Scientist: A lone glutamate, next to a pair of lysines, is the only acidic residue at this site on the ligase-associated DNA damage response endonuclease PdeM.

The target sequence is: MIERIEIKGQNFSLHPSGVMFWEEKQMLLISDVHLGKISHFRKYGSAVPQNAIAQNFERLSEVVDYFQPSRICFLGDLFHSSLNLEWDLFENWMQDISAQVMLVIGNHDIISELKYEALRIRIFPELIIDDFLLTHHPEEREEHYNICGHLHPGYKLNGVGRQQLKLRCFYKSDVQMILPAFGEFTGNYWIRPNVGDRVYAITKKEVILVY

The starting 70-residue minibinder is: MTKAEYYLNMIKSEKVRQAVVNLARSFAAAPEDKQYEDAPILEFTDEDPELFELAFLYMYLELREEIARQ

Predicted structure:
Amino acid sequence: MIERIEIKGQNFSLHPSGVMFWEEKQMLLISDVHLGKISHFRKYGSAVPQNAIAQNFERLSEVVDYFQPSRICFLGDLFHSSLNLEWDLFENWMQDISAQVMLVIGNHDIISELKYEALRIRIFPELIIDDFLLTHHPEEREEHYNICGHLHPGYKLNGVGRQQLKLRCFYKSDVQMILPAFGEFTGNYWIRPNVGDRVYAITKKEVILVY
Amino acid sequence: MTKAEYYLNMIKSEKVRQAVVNLARSFAAAPEDKQYEDAPILEFTDEDPELFELAFLYMYLELREEIARQ
Repeated sequence: MIERIEIKGQNFSLHPSGVMFWEEKQMLLISDVHLGKISHFRKYGSAVPQNAIAQNFERLSEVVDYFQPSRICFLGDLFHSSLNLEWDLFENWMQDISAQVMLVIGNHDIISELKYEALRIRIFPELIIDDFLLTHHPEEREEHYNICGHLHPGYKLNGVGRQQLKLRCFYKSDVQMILPAFGEFTGNYWIRPNVGDRVYAITKKEVILVY
Repeated sequence: MTKAEYYLNMIKSEKVRQAVVNLARSFAAAPEDKQYEDAPILEFTDEDPELFELAFLYMYLELREEIARQ
């Protein structure tokens, strides 16, 4: 179940996959996909499920089919490392994409701008669209509401018996909306929200306001 | 029908439903600002872990709201 919210008079949908859809702009916002991370871990002996690479592209295709966006904006860290098998798979995936695709530069986005441009992907250090500032890293800026990623937010629920439940989340404050990592096999930053903040926890099927 | 009731009713075993409710009450009663770095992680490993997680979360939220009204 999708959670719908309003920020600065604009309508956004929060999806259980961790993506956010900006209704008025028909723009799908996706953070921290980390393509190539699975292949990197397998080369160095980590036990990662063999079908995990295909699952990432299946998840991407599913949200694109669901929202039918005219624009897709990756909020950095689209690829984990240099060119690899996932680049070839990504090239194939892009052939079926009719949306305009943009990438806001992140920490691990080391692939040549020319390679992205060959795939019809425009690269930006940041994007300002109306009252919104789109970045990879959290960045407060006067007069713009920030939409970003990088932090990989998660939220912990604690029980009396010292048990805890850990959930990925969207983290919203008065100045920023921080998206969770789309890519699996990432660590999380455990959010301690302030009064007035909102935490939208992610389950497999639903996004749930928990704070 | 609340969302907590909706998901709890999908759990066939009364014993399991009661265990989910008891667990949710335990979490709702805990101080909100408690953080434990090395605490055991709650995992739902039965036949339908997504259903149990949803039932737990919505029950937890309902119980937290009830406690806040006291």

Colleague: Every structure and binding outcome here is a computer prediction, not a measurement. Mutations are always in the binder, and residues numbered above 70 belong to the target.

Scientist: Would you keep the Leu57Phe candidate or drop it?

Colleague: Drop it; predicted binding suffers badly. Leu57, on helix 3, nestles against the target's Leu165, Leu167 and Ile208. Phenylalanine gives no reliable pose, perhaps because its ring is too bulky for this hydrophobic patch.

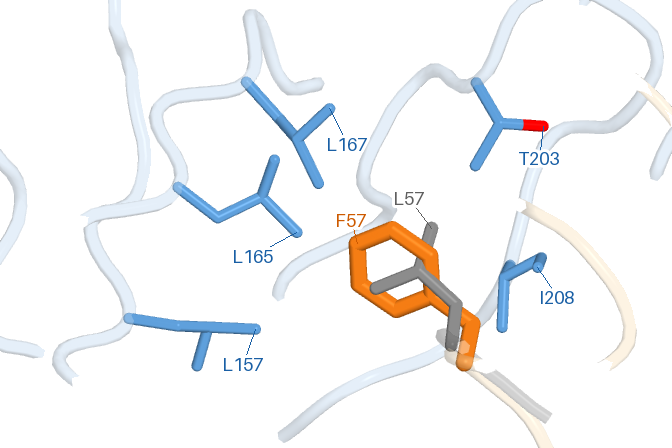
Leu57Phe is shown with the old side chain gray, the new one orange, and target residues including Leu165, Leu167 and Ile208 blue. In every panel, a dashed line is a polar contact in that particular model; the text counts only contacts that most of the models share.

Scientist: Could Tyr58Ala weaken the interaction?

Colleague: Yes, it is expected to weaken it greatly. Tyr58, also on helix 3, hydrogen-bonds to that lone glutamate, Glu206, and rests against Ile208. Alanine has neither hydroxyl nor ring, and the binder's placement becomes uncertain.

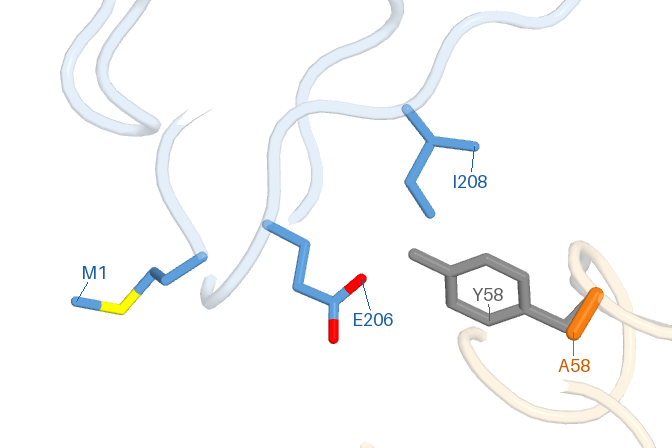
Tyr58Ala is shown beside target Glu206 and Ile208.

Scientist: How does Glu53Pro with Leu57Lys look for binding?

Colleague: Very poor; modelled binding deteriorates sharply, with no dependable pose. Glu53 only grazes the target, but proline could distort helix 3, while lysine brings charge to Leu57's hydrophobic patch. Either could be responsible.

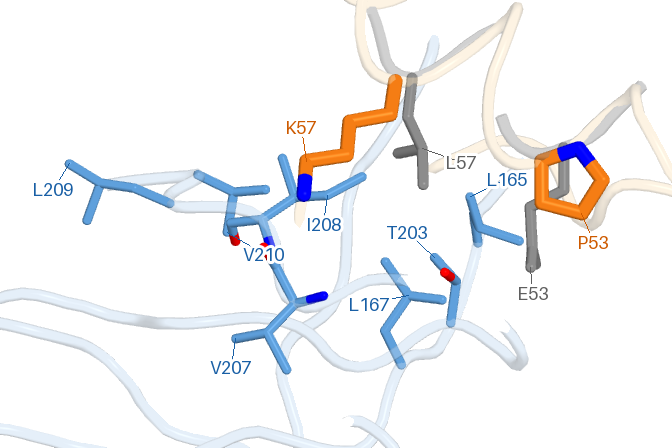
Leu57Lys and Glu53Pro are overlaid on the earlier pose, near target Leu165, Leu167 and Ile208.

Scientist: Is binding preserved, improved or reduced following Tyr7Lys, Tyr60Leu and Leu61Val?

Colleague: Greatly reduced, in the prediction. Tyr7 on helix 1 hydrogen-bonds to Glu206, while Tyr60 and Leu61 on helix 3 meet Leu157 and Val210 respectively. No clear pose emerges, and the three effects can't be separated.

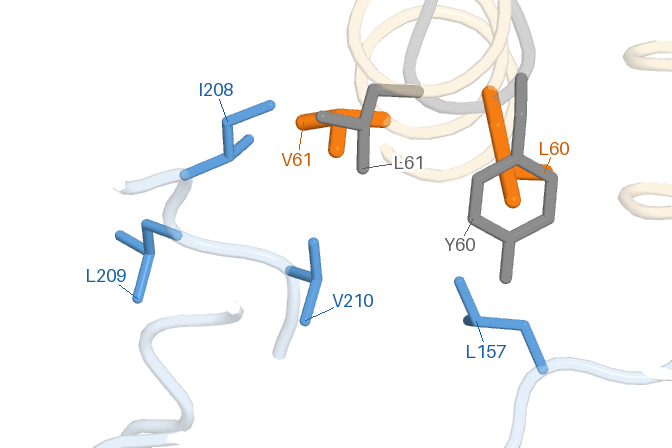
Leu61Val and Tyr60Leu appear with target Leu157 and Val210.

Scientist: Would you keep Leu57Arg with Tyr60Trp?

Colleague: Drop it; computed binding suffers heavily, and the pose is unresolved. Arginine may be too large and charged for Leu57's niche, though tryptophan could also crowd Leu157, where Tyr60 sits.

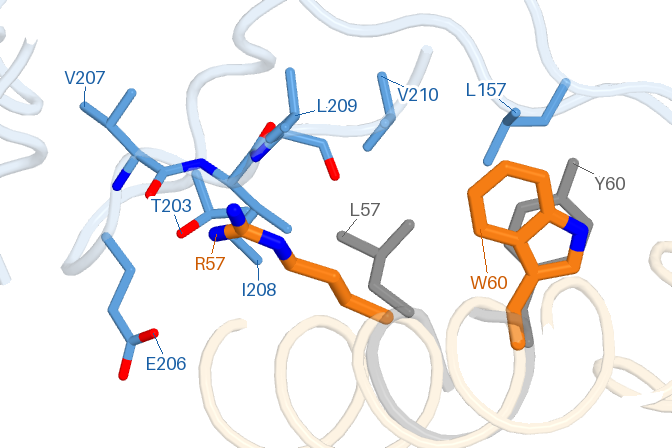
Leu57Arg and Tyr60Trp are overlaid on the earlier pose, near target Leu157 and Ile208.

Scientist: Could Ser26Tyr weaken the interaction?

Colleague: Yes, a large loss is predicted. Ser26 on helix 2 shares a backbone hydrogen bond with Val160. Tyrosine yields no trustworthy pose, possibly because such a close approach leaves little room for a ring.

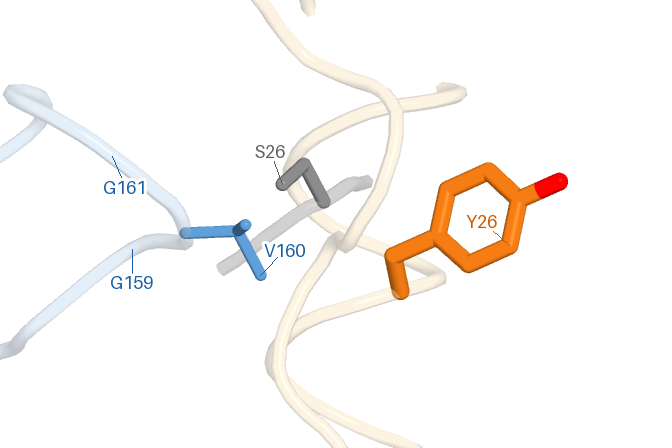
Ser26Tyr appears beside target Gly159, Val160 and Gly161.

Scientist: How does Ala39Gly look?

Colleague: Promising: predicted binding improves, and this becomes the working design. Ala39, in the binder's long loop, leans on Arg162 and Gln164. Glycine hardly reaches them, but Asp38 gains a backbone hydrogen bond to Arg162, and Pro40 meets Gln163. Losing the methyl may let the loop settle against the target strand.

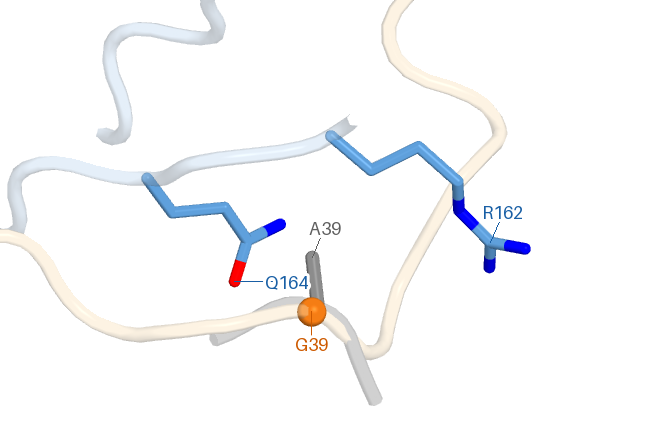
Ala39Gly is shown with target Arg162 and Gln164.

Scientist: Is binding preserved, improved or reduced following Lys3Glu, Gly39Ile and Tyr60Ala?

Colleague: Predicted binding is much reduced, with no convincing pose. Lys3 on helix 1 now forms a salt bridge with Glu206, which glutamate could repel. Isoleucine may crowd the loop, and alanine removes the ring covering Leu157.

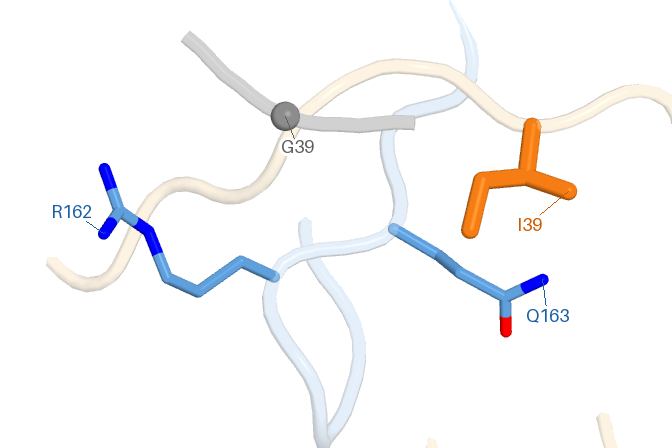
Gly39Ile is overlaid on the earlier pose, beside target Arg162 and Gln163.

Scientist: Would you keep or drop Glu50Tyr, Glu53Asp and Leu54Met together?

Colleague: Drop them; modelled binding suffers severely, leaving the pose uncertain. On helix 3, Glu50 touches Lys204 and pairs with Lys205, Leu54 meets Thr203 and Glu206, and Glu53 is peripheral. Losing Glu50's charge is one plausible cause.

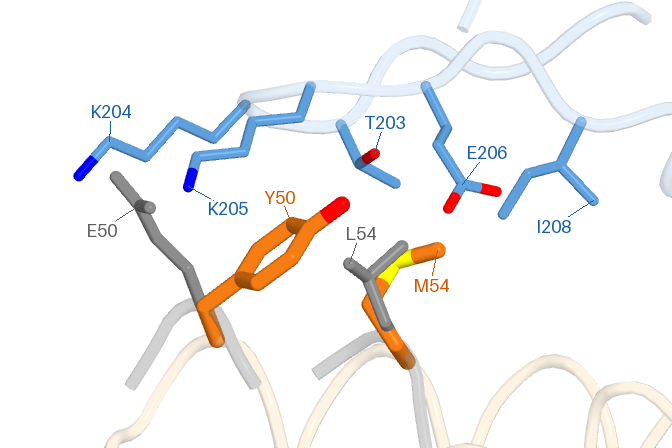
Leu54Met and Glu50Tyr appear with target Thr203, Lys204, Lys205 and Glu206.

Scientist: Could Asp38Glu, Leu42Thr and Phe56Leu weaken the interaction?

Colleague: Yes, the predicted weakening is large. Loop positions 38 and 42 lose their backbone hydrogen bonds to Arg162 and Gln164, and Pro40 loses its own to Gln164. Leu42 and Phe56 both cover Leu165, which their replacements scarcely reach. The loop seems to peel off the strand.

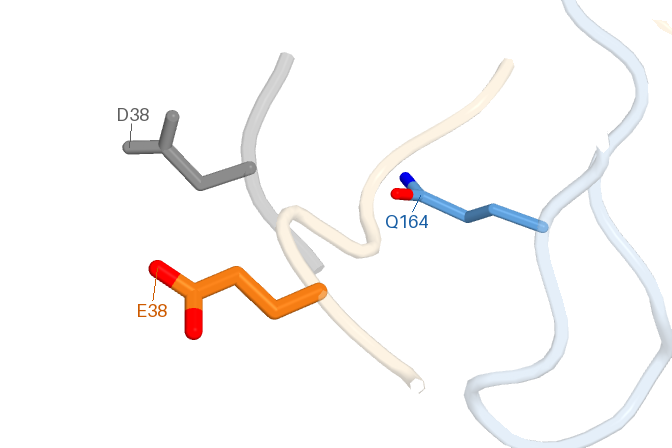
Asp38Glu appears near target Gln164, with the old binder overlaid on the new pose.

Scientist: How do Ala30Glu, Leu54Ile and Tyr60Phe look?

Colleague: Poor; computed binding deteriorates. Loop residue 30 trades Val160 for Asn158, and Ile54 largely gives up leucine's packing on Thr203 and Glu206, while Phe60 still meets Leu157. The salt bridges from Lys3 and Glu50 also disappear, which may contribute.

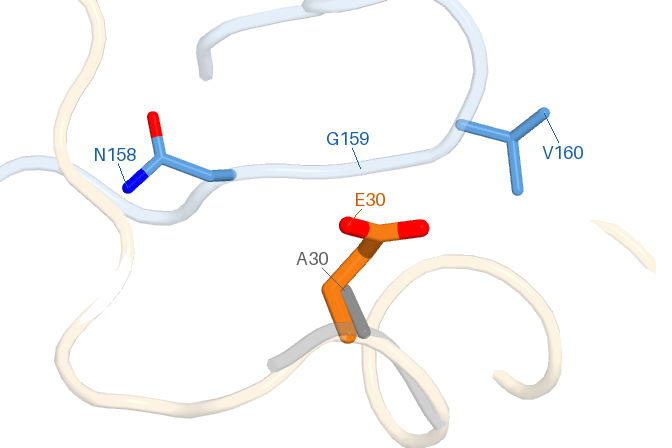
Ala30Glu is shown with target Asn158, Gly159 and Val160.

Scientist: Is binding preserved, improved or reduced following Gln35Asp and Leu61His?

Colleague: Reduced, the prediction says. Gln35 in the loop only brushes Arg192, whereas aspartate forms salt bridges with it and Lys156. His61 swaps packing on Val210 for Leu209, hydrogen-bonding to its backbone. Losses elsewhere may outweigh these gains: Lys3's salt bridge, Asp38's bond to Arg162 and Arg64's to Val210.

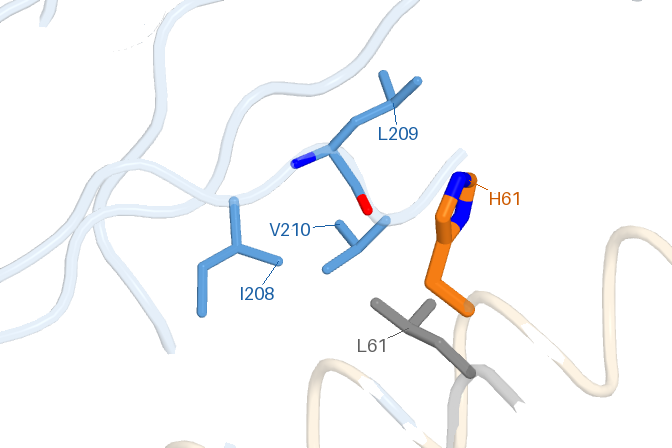
Leu61His appears beside target Ile208, Leu209 and Val210.

Scientist: Would you keep Ala30Val with Leu61Val?

Colleague: Keep it as the working design; predicted binding improves. Val30 adds Asn158 to alanine's contacts with Gly159 and Val160, and Val61 stays on Val210. Glu32, Gln35 and Tyr36 gain packing, although Arg64 loses its hydrogen bond. A snugger loop may explain it, but neither mutation appears alone.

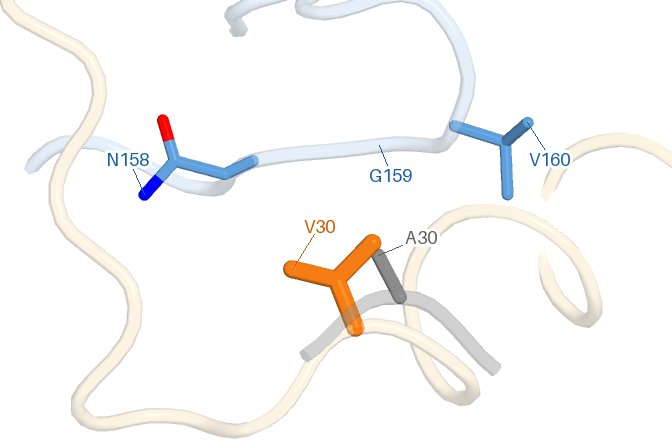
Ala30Val is shown with target Asn158, Gly159 and Val160.

Scientist: Could Leu23Asn, Glu32Pro and Phe52Ala weaken the interaction?

Colleague: Unlikely; they are predicted to strengthen it, and all join the working design. Their own contacts don't explain why: before and after, residue 23 skims Gln163, 32 rests on Tyr211, and 52 has no lasting contact. Proline may stiffen the loop, where Gln35 and Tyr36 gain hydrogen bonds to Lys156. Meanwhile, Lys3 parts from Glu206, and Leu57 from Leu165.

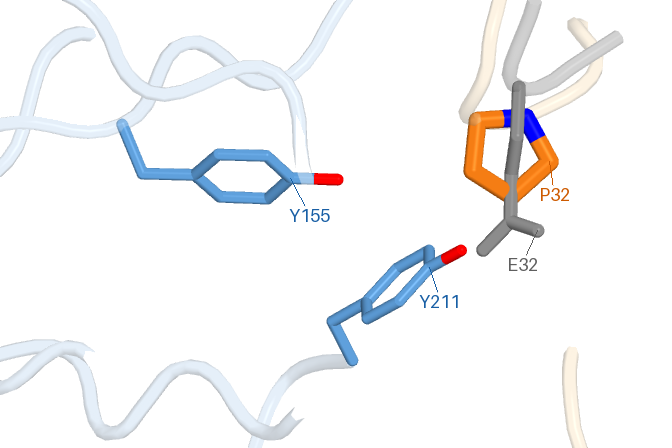
Glu32Pro appears with target Tyr155 and Tyr211.

Scientist: How does Lys3Leu with Phe44Ser look?

Colleague: Poor; modelled binding deteriorates. Neither residue at position 3 holds the target steadily, but Phe44 in the loop lies against Leu165 and serine doesn't. That lost hydrophobic contact seems the likelier cause, and backbone bonds to Lys156 and Arg162 also go.

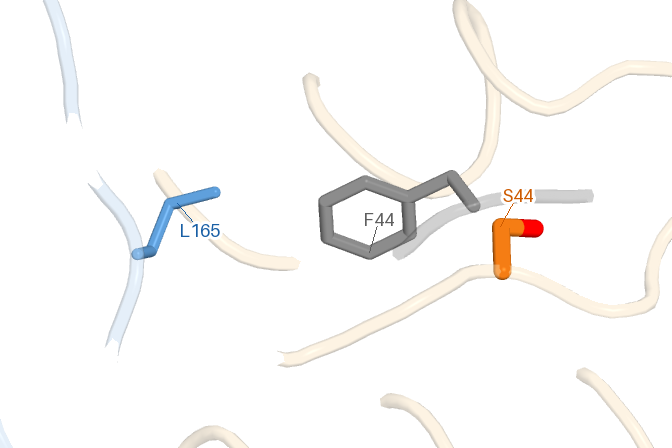
Phe44Ser is shown beside target Leu165.

Scientist: Is binding preserved, improved or reduced following Glu50Asp?

Colleague: Preserved, as computed, so the working design retains Glu50. Glutamate pairs with Lys204 and Lys205, the shorter aspartate only with Lys204, and Asp38's backbone bond to Arg162 is lost. An acid reaching Lys204 may be enough.

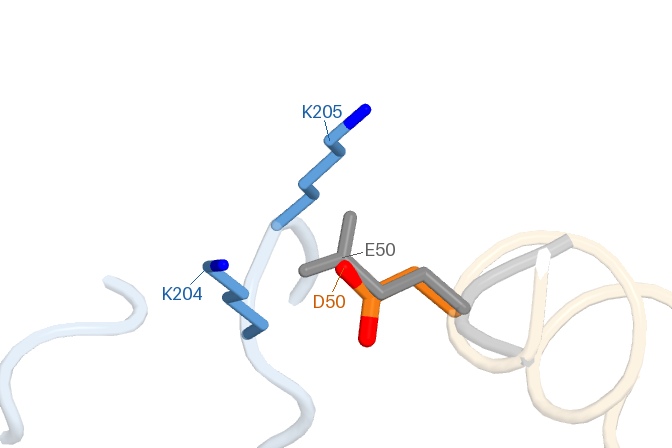
Glu50Asp appears with target Lys204 and Lys205.

Scientist: Would you keep Val30Leu, Glu50Phe and Phe56Tyr?

Colleague: Drop them; predicted binding suffers greatly, without a credible pose. Phenylalanine can't form Glu50's salt bridges, leucine may overfill Val30's place by Gly159, and tyrosine brings a hydroxyl toward hydrophobic Leu165. Any of these could matter.

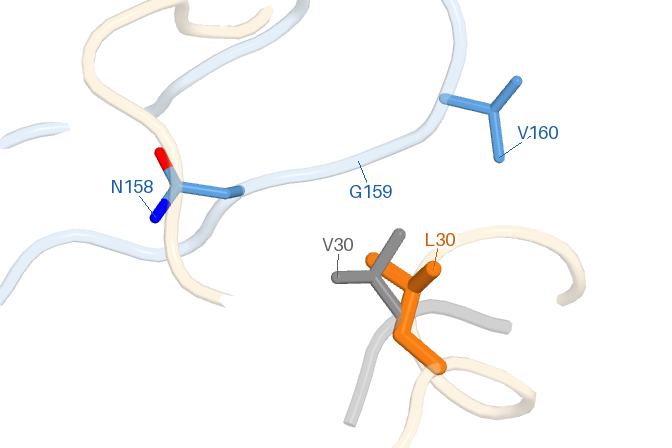
Val30Leu is shown with target Asn158, Gly159 and Val160.

Scientist: Could Val30Gln, Lys34Thr and Gly39His weaken the interaction?

Colleague: Yes, a steep loss is expected. Gln30 keeps only Asn158 of valine's partners, and Thr34 loses Lys34's backbone bond to Asn158. His39 presses on Arg162 and Gln164, yet Asp38's bond to Arg162 and the loop's bonds to Lys156 vanish, suggesting that added bulk displaces the loop.

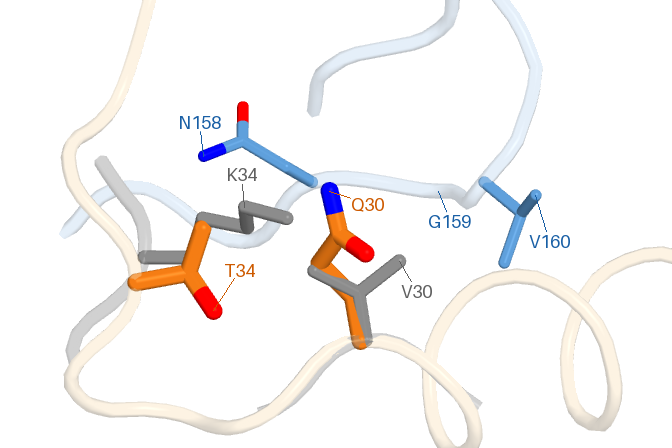
Val30Gln and Lys34Thr appear with target Asn158, Gly159 and Val160.

Scientist: Which candidate comes out best overall?

Colleague: The one carrying Leu23Asn, Ala30Val, Glu32Pro, Ala39Gly, Phe52Ala and Leu61Val. Its predicted binding is far better than the starting design's, and its interface is modelled with confidence.

Its sequence is: MTKAEYYLNMIKSEKVRQAVVNNARSFAAVPPDKQYEDGPILEFTDEDPELAELAFLYMYVELREEIARQ

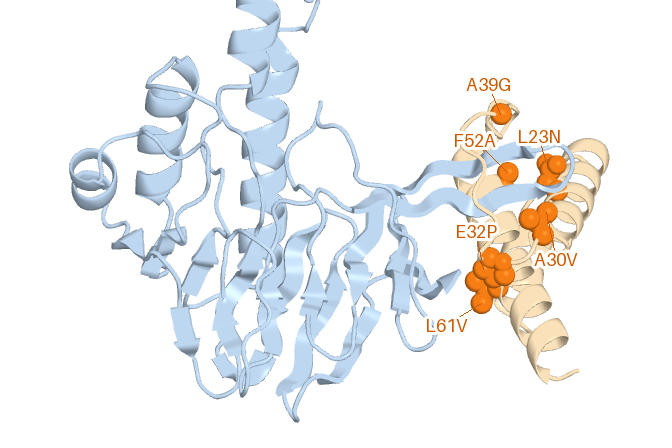
The whole final complex shows the target in pale blue and the binder in pale orange, with side chains that differ from the start as orange spheres.

Scientist: So what does this target want from a binder?

Colleague: The predictions favor a loop lying close along the target's strands, with backbone hydrogen bonds to Lys156, Asn158, Arg162 and Gln164. Glycine suits binder position 39, and a small serine suits 26. Phe27 spreads across the strands, while Val30 and Pro32 are favored only as parts of combinations.

They also favor hydrophobic cover: Leu57 against Leu167 and Ile208, phenylalanines at 44 and 56 over Leu165, an aromatic at 60 on Leu157, and an aliphatic side chain at 61 on Val210. At the target's charged loop, Tyr7 and Tyr58 hydrogen-bond to Glu206, and either acid at 50 pairs with Lys204.

The clearest things to avoid are a bulky ring at 26 or 57 and trimming Tyr58 to alanine. Combined mutations also argue, less directly, against charge at 57, long side chains at 30, bulk at 39 and losing the acid at 50. New salt bridges need not improve predicted binding when existing contacts are lost along the way.